Researcher: The target is a tissue inhibitor of metalloproteinase from Flavobacteriaceae, possibly just one domain of it: MNKIFRLIILFGLVSNVSFSQTDKKFFVDDKEDYAFLADSDLKYSSRNQPNAEIDVFVKTSGNEFQYTLLISKITEHGFEKGNLLDGQYETYYQETCGCEVSEIDLVLYNNLKPLRHFISTSKEENKFKGINSSFVSGKYLYNILFLTFEKDFDNQTANYADIMNTLVINGKTTVDNYSEYEKAE

The starting design is a 94-residue minibinder: MKKKIKLSSEKKKKLISKFDAVVSELSPLLKDTPNPIKIIRLLTKILMAIQHGDDPETVKDLLKELSKLNEEIYKIVKSLVKEVVGDYFGLEED

A model of the two together, with the target as the first chain:
């Protein structure tokens, strides 16, 4: 179980897309736990494991990788809502992803109380940077990871914000506005 | 009746397709609307509430919020929801 995120984070898809579409569509979880709006040409796949349902969404432009969005629903995780920062979550995440974690922030005024942080990792010659949001909702620990080439990260944050601003989990938004993570409510 | 809607897989797919069409056809209108992000969030919430089978009152409340933000989008969305799930939510009048 500890190695699931390491495998998924390192698993990139940079092939086979000749043309991109500019239209948006809704992506709805097959178990109806979440939905979001994003570019219609995102390619979906799943990496389900015994205690984790991992949905992978990859954006390419032509043949070039743009970003990956991973939405993981983890069971039997041992965390409680509001306990991620006080618990062993940072250690758990670093051991699970095999990546570097930085700038950990807990958004206490949000009903989901997400723990947000950056990640950094490398595969072969490529360096990746991402933003992860974690929280407990119902029986699941959610990890929502947006991952892209390190060199593209600043240019891709608008796409991350657009997705997160539409993301609904169990009938609730994860944030009121992505830019408002940095403001008091 | 029942507090939850149990949609068939076909109706769930049809609903998603209808919502995709709304977003695609309303993009020009969203550019002229203040707070387009609030509208998109609300559309996502409405879609999820129906897919999950939430109480009819929850769906009606979300549609009422939509009508306060943009009445044209509200009428289109209300019509599409009524087409897929019928009158179950009591969406008879504008």
């Amino acid at each position: 179980m500890n190695k699931i995120f390491r495998l998924i984070i390192l698993f990139g898809l940079v092939s086979n897309v000749s043309f991109s579409q500019t239209d948006k569509k809704f992506f709805v979880d097959d178990k109806e736990d979440y939905a979001f709006l994003a570019d219609s040409d995102l390619k979906y796949s799943s990496r389900n494991q015994p205690n984790a349902e991992i949905d992978v969404f990859v954006k390419t432009s032509g043949n070039e990788f743009q970003y990956t969005l991973l939405i993981s629903k983890i069971t039997e995780h041992g965390f409680e809502k509001g306990n991620l920062l006080d618990g062993q979550y940072e250690t758990y995440y670093q051991e699970t992803c095999g990546c570097e974690v930085s700038e950990i922030d807990l958004v206490l005024y949000n009903n989901l109380k997400p723990l947000r942080h950056f990640i950094s990792t490398s595969k072969e010659e490529n360096k990746f940077k991402g933003i992860n949001s974690s929280f407990v909702s119902g029986k699941y620990l959610y990890n929502i990871l947006f991952l892209t080439f390190e060199k593209d990260f600043d240019n891709q944050t608008a796409n991350y914000a657009d997705i997160m601003n539409t993301l609904v989990i169990n009938g609730k938004t994860t944030v009121d506005n992505y830019s408002e993570y940095e403001k008091a409510e | 009746m029942k507090k939850k809607i149990k949609l068939s897989s076909e109706k769930k797919k049809k609903l998603i397709s209808k919502f995709d069409a709304v977003v695609s056809e309303l993009s020009p209108l969203l550019k002229d609307t203040p707070n387009p992000i609030k509208i998109i969030r609300l559309l996502t919430k409405i879609l999820m509430a129906i897919q999950h089978g939430d109480d009819p009152e929850t769906v009606k409340d979300l549609l009422k919020e939509l009508s306060k933000l943009n009445e044209e989008i509200y009428k289109i969305v209300k019509s599409l929801v009524k087409e897929v799930v019928g009158d179950y939510f009591g969406l008879e009048e504008d």

Where do they meet?

Modeller: Two binder helices lie against target strands carrying Phe26, Val28, Ala35 and Leu37. The target's Glu32 sits in a loop at one edge, while its Asn165, Thr166 and the following loop, including Val168, form another. All structures and outcomes here are computed, not measured.

Researcher: Take each step against the baseline, the best design so far. What does His52Lys do to the binder?

Modeller: It comes out ahead in the prediction and enters the baseline. On the second helix, histidine only grazes the target's Glu32, whereas lysine rests against it. A longer, positively charged side chain plausibly suits this acidic loop.

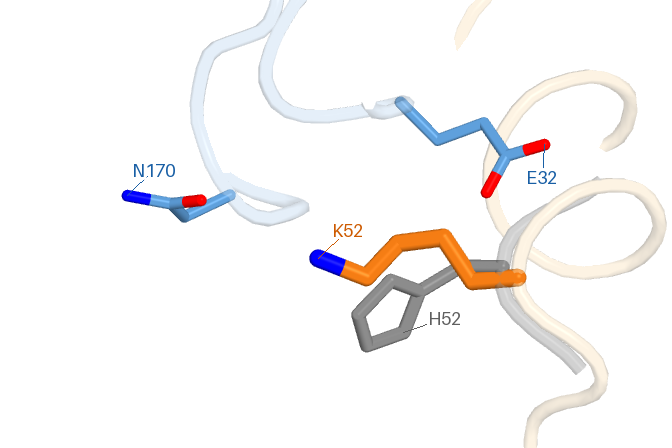
His52Lys near the target's Glu32 and Asn170, with the old side chain gray, the new one orange and target residues blue. Here and below, any dashes link polar atoms that lie close in one sampled model; the discussion ignores those that don't recur across predictions.

Researcher: And Ile16His, on the first helix?

Modeller: That is expected to hurt, so Ile16 stays. Isoleucine leans on the target's Val28. Histidine keeps that contact, adds packing against target Phe26 and hydrogen-bonds to its backbone. Meanwhile, binder Met48 trades target Glu32 for Val168. These contacts don't readily explain the setback.

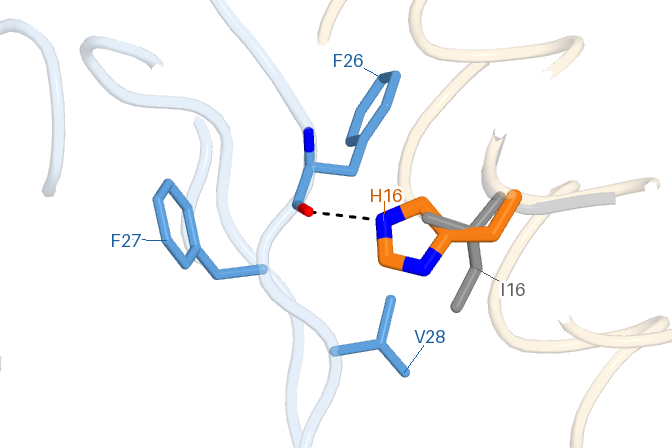
Ile16His beside the target's Phe26, Phe27 and Val28.

Researcher: How about Lys12Met + Phe19Tyr + Ile40Val?

Modeller: The set is predicted to be very damaging and is dropped. In the baseline, Lys12 forms a salt bridge with target Glu32, Phe19 meets target Phe26, and Ile40 covers target Leu37 and Thr166. The variant has no reliable placement on the target, and the lost charge, added hydroxyl and smaller side chain can't be judged separately here.

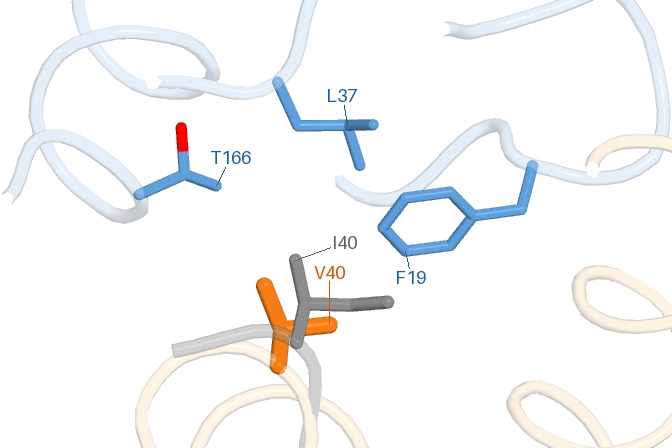
Ile40Val, overlaid on the earlier pose, with the target's Phe19, Leu37 and Thr166.

Researcher: What about Lys12Asn + Thr44Phe + Lys45Phe?

Modeller: It comes out far behind in the prediction, with no convincing binding arrangement, and the baseline stands. Thr44 normally nestles among the target's Phe26, Ala35 and Val168, and Lys45 also touches that valine. Two aromatic rings might crowd this area, but asparagine also removes the charge that pairs with target Glu32.

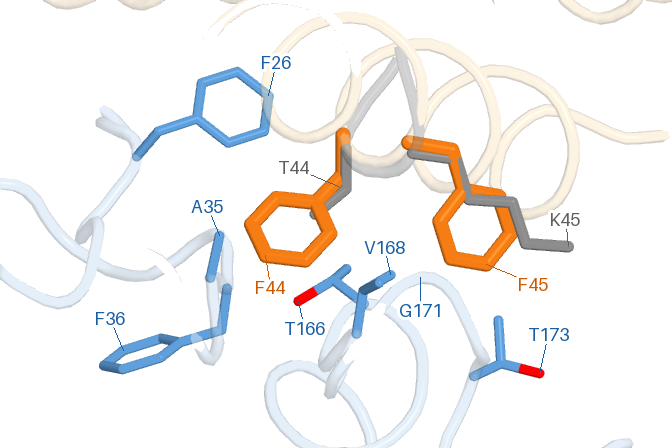
Thr44Phe + Lys45Phe, overlaid on the earlier pose, near the target's Phe26, Ala35 and Val168.

Researcher: What happens with Met48Leu, on the second helix?

Modeller: It is predicted to stabilize the complex greatly, and is carried forward. Methionine lies against the target's Glu32, Tyr34 and Ala35. Leucine holds all of these and reaches target Val168 too. Its branched, less flexible side chain probably fills the space better, even though binder Arg41 gives up packing against target Asn165 and a hydrogen bond to the target's Asp176 backbone.

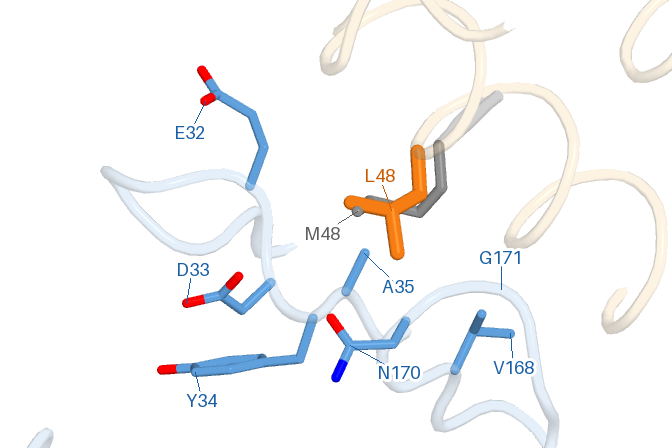
Met48Leu among the target's Glu32, Tyr34, Ala35 and Val168.

Researcher: And Asn35Asp + Arg41Tyr + Lys52Glu?

Modeller: Together they are expected to hurt badly, and none is kept. No dependable pose emerges. Asn35, in a binder loop, has no lasting target contact to lose, but Arg41 hydrogen-bonds to the backbone of target Asn165 and lies along target Thr173 and Val175. Tyrosine may not reproduce that, and Glu52 would face the like charge of target Glu32. Either could contribute.

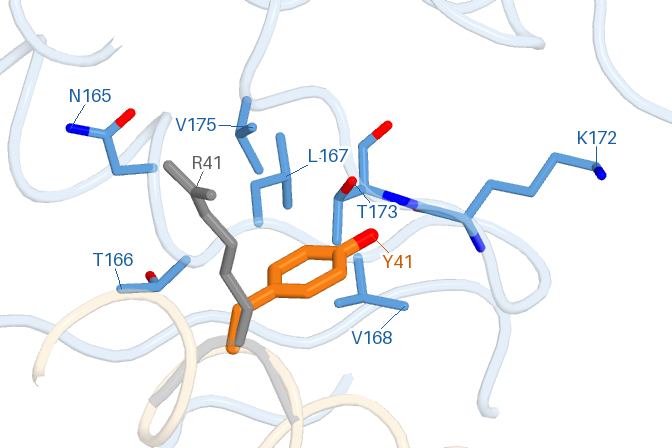
Arg41Tyr, overlaid on the earlier pose, near the target's Asn165, Thr173 and Val175.

Researcher: How does Leu48Val fare?

Modeller: It falls far behind in the prediction, so leucine remains. Valine still meets the target's Ala35 but loses Glu32, Tyr34 and Val168. One carbon shorter, it appears unable to span the site. New contacts between binder Arg41 and target Asp176 don't make up the difference.

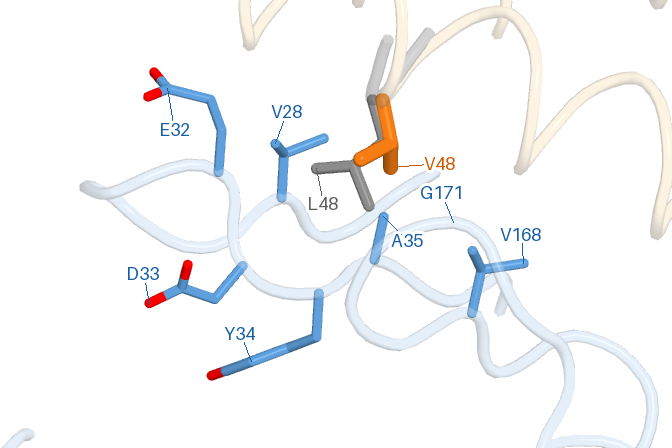
Leu48Val with the target's Glu32, Tyr34, Ala35 and Val168.

Researcher: What of Val23Met + Arg41Lys + Leu48Asn?

Modeller: That combination is predicted to destabilize the complex severely and is discarded. Its position on the target is uncertain. Methionine adds bulk where Val23 meets target Phe26 and Leu37, lysine offers fewer hydrogen-bond donors than arginine, and asparagine puts a polar group in leucine's largely hydrophobic place. The blame can't be divided among them.

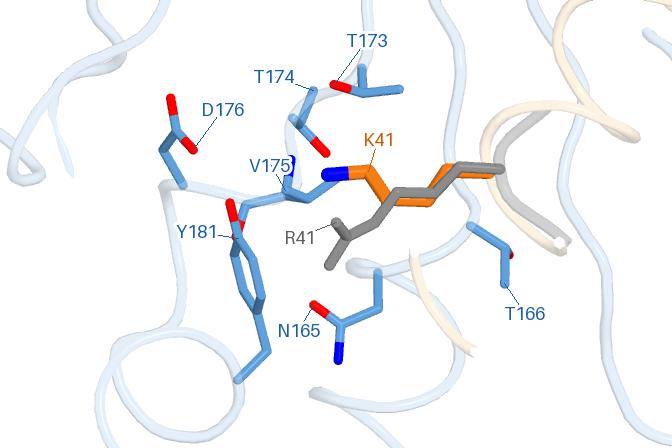
Arg41Lys, overlaid on the earlier pose, near the target's Asn165, Thr173, Val175 and Asp176.

Researcher: And Leu47Tyr?

Modeller: It is predicted to be highly damaging, so Leu47 stays. From the second helix, leucine sits against the target's Phe26 and Val28. With tyrosine there is no trustworthy pose to inspect, though a large ring with a polar tip may fit this nonpolar spot poorly.

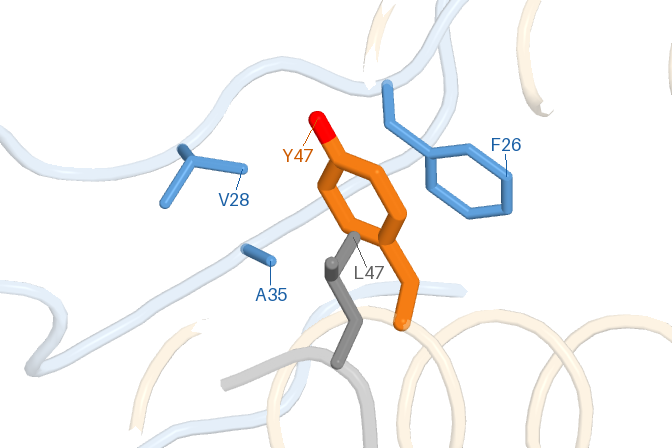
Leu47Tyr with the target's Phe26, Val28 and Ala35.

Researcher: What does Lys45Thr do?

Modeller: It is predicted to be tolerated, with no real gain, so the baseline keeps lysine. Lys45 lies across the target's Val168 and Thr173, while threonine merely brushes Val168 and Gly171. Binder Arg41 picks up a hydrogen bond to the target's Val175 backbone. The packing at 45 seems dispensable.

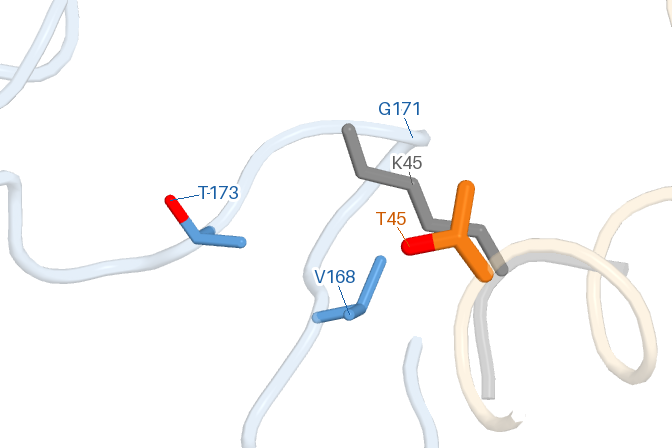
Lys45Thr beside the target's Val168, Gly171 and Thr173.

Researcher: And Asp20Glu, on the first helix?

Modeller: It comes out behind in the prediction and isn't adopted. Aspartate rests against target Lys25 and hydrogen-bonds to the backbone of target Phe26. Glutamate does both and adds packing against Phe26, but binder Leu47 loses target Val28. The extra length may shift how the helices sit.

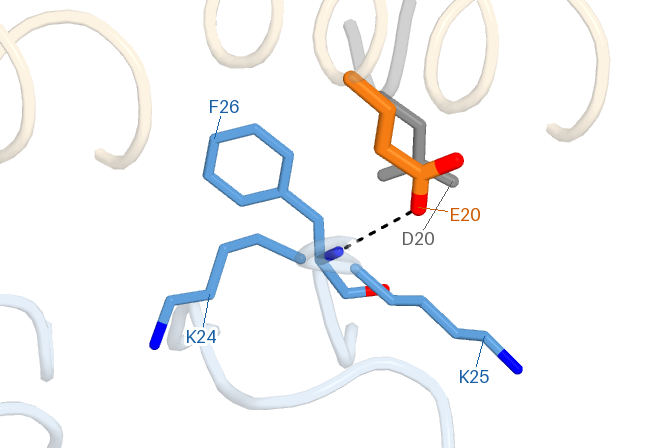
Asp20Glu beside the target's Lys24, Lys25 and Phe26.

Researcher: What about Lys12Met alone?

Modeller: It is expected to hurt a great deal, and lysine is retained. The salt bridge to target Glu32 disappears, and methionine finds no consistent partner. Binder Leu43 gains target Phe26, and binder Gln51 gains target Val28 and the Asp29 backbone, without compensating. The charge pair therefore looks important, and its loss may have contributed to both earlier combinations that replace Lys12.

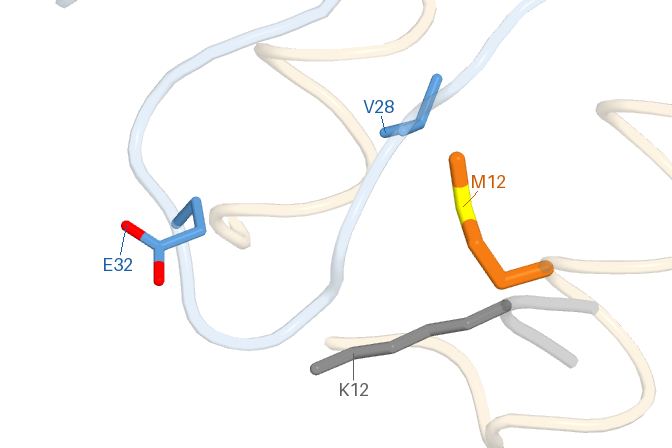
Lys12Met near the target's Val28 and Glu32.

Researcher: How does Lys45Gln compare?

Modeller: The prediction puts it about level with the baseline, which is unchanged. Glutamine keeps target Val168, lets go of Thr173 and hydrogen-bonds to the target's Gly171 backbone. Binder Arg41 also gains contacts with target Val175 and Asp176. As with threonine, the position appears not to need a positive charge.

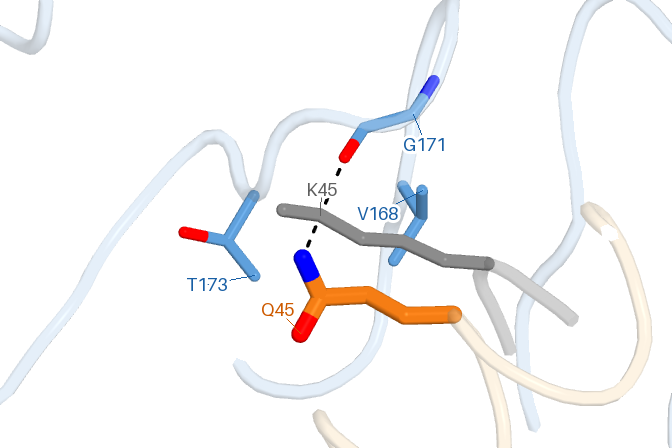
Lys45Gln beside the target's Val168, Gly171 and Thr173.

Researcher: And Lys12Arg + Asp20Asn + Thr44Met?

Modeller: The trio is predicted to destabilize the complex and is set aside. Arginine stays positive but scarcely reaches target Glu32, so the salt bridge is lost. Asparagine keeps the hydrogen bond to the target's Phe26 backbone while leaving Lys25. Methionine retains threonine's partners and adds target Phe36. The missing salt bridge is a reasonable suspect, though this step doesn't isolate it.

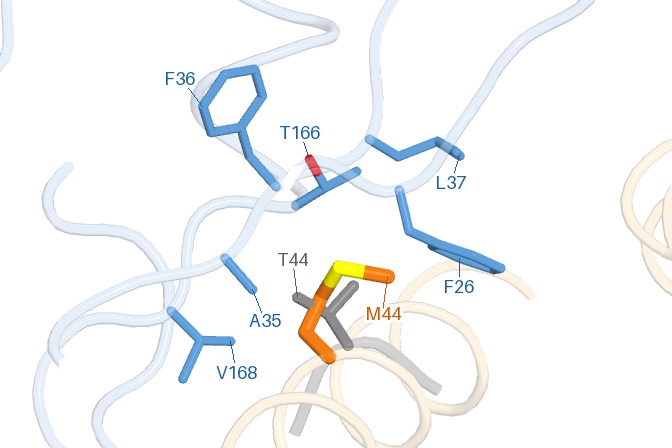
Thr44Met among the target's Phe26, Ala35, Phe36 and Val168.

Researcher: What happens with Arg41Gly?

Modeller: It is predicted to be severely damaging, so arginine stays. Glycine loses the hydrogen bond to the target's Asn165 backbone and the packing along Thr173 and Val175, only skimming Asn165 and Val168. Binder Thr44 gains a hydrogen bond to the target's Thr166 backbone, apparently too little in return. Glycine may also loosen the binder's helix.

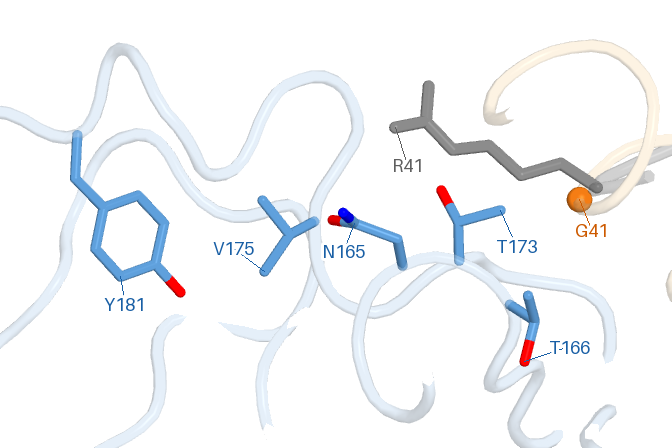
Arg41Gly near the target's Asn165, Thr173 and Val175.

Researcher: What about Ile16His + Ile40Glu + Thr44Val?

Modeller: This set is predicted to be advantageous, and all three join the baseline. His16 again adds packing and a backbone hydrogen bond with target Phe26. Glu40 keeps target Leu37 and gives up Thr166 while forming a salt bridge with target Lys24. Val44 replaces threonine's hydroxyl with a methyl, keeping target Phe26, Ala35 and Val168 and adding Phe36. Elsewhere, binder Ser24 hydrogen-bonds to target Asp23, and binder Leu43 meets target Phe26.

The new charge pair and a better hydrophobic fit are plausible reasons, but no single mutation can take the credit. Ile16His alone comes out behind on an earlier baseline, so it may depend on its neighbours or simply be carried by them.

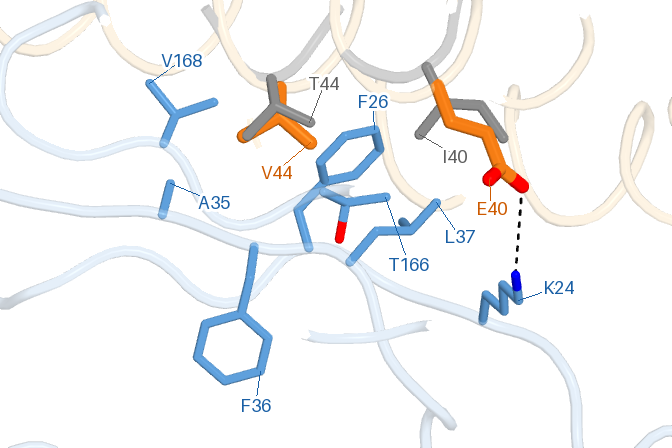
Thr44Val + Ile40Glu with the target's Lys24, Phe26, Ala35, Phe36, Leu37 and Val168.

Researcher: And Lys14Glu?

Modeller: It makes no appreciable difference in the prediction and isn't taken up. Neither side chain at this first-helix position stays in touch with the target, which probably explains why reversing the charge matters so little.

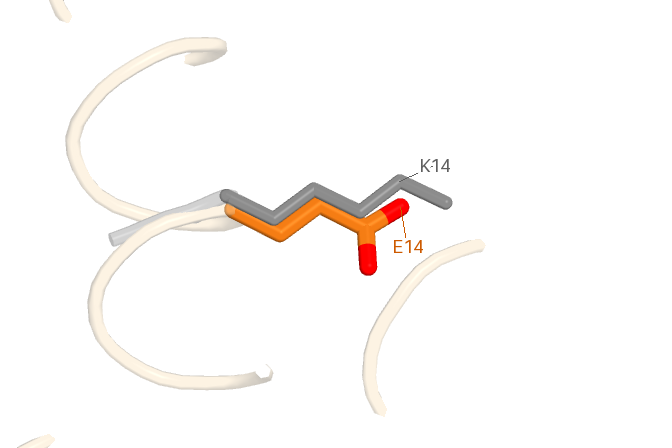
Lys14Glu, with no target residue close enough to be drawn.

Researcher: Which design is best overall?

Modeller: The one carrying Ile16His + Ile40Glu + Thr44Val + Met48Leu + His52Lys. It comes out far ahead of the start in the prediction, with a confidently modelled interface: MKKKIKLSSEKKKKLHSKFDAVVSELSPLLKDTPNPIKIERLLVKILLAIQKGDDPETVKDLLKELSKLNEEIYKIVKSLVKEVVGDYFGLEED

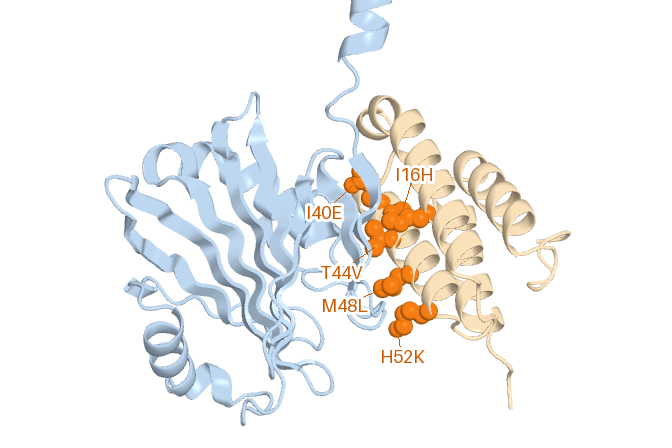
The whole final complex, with the target pale blue, the binder pale orange and side chains that differ from the start as orange spheres.

Researcher: So what does this target want from a binder?

Modeller: The predictions favor a closely fitted hydrophobic centre with polar anchors around it. Leucine at binder position 48 spans the target's Tyr34, Ala35 and Val168 better than methionine or valine, and leucine at 47 suits target Phe26 better than tyrosine. Binder Phe19, Val23 and Val44 also cover that phenylalanine, though none is tested alone.

At the edges, the predictions favor lysines at 12 and 52 facing target Glu32, arginine at 41 reaching the target's Asn165 backbone, and aspartate over glutamate at 20. Glu40, paired with target Lys24, is supported only together with His16 and Val44. Position 45 accepts other polar side chains, and position 14 accepts either charge.

The changes to avoid are removing the salt bridge at 12, stripping away the arginine at 41, shortening 48 and putting a bulky polar ring at 47. Extra contacts alone don't ensure better predicted binding, so their value has to be weighed against what the rest of the interface gives up.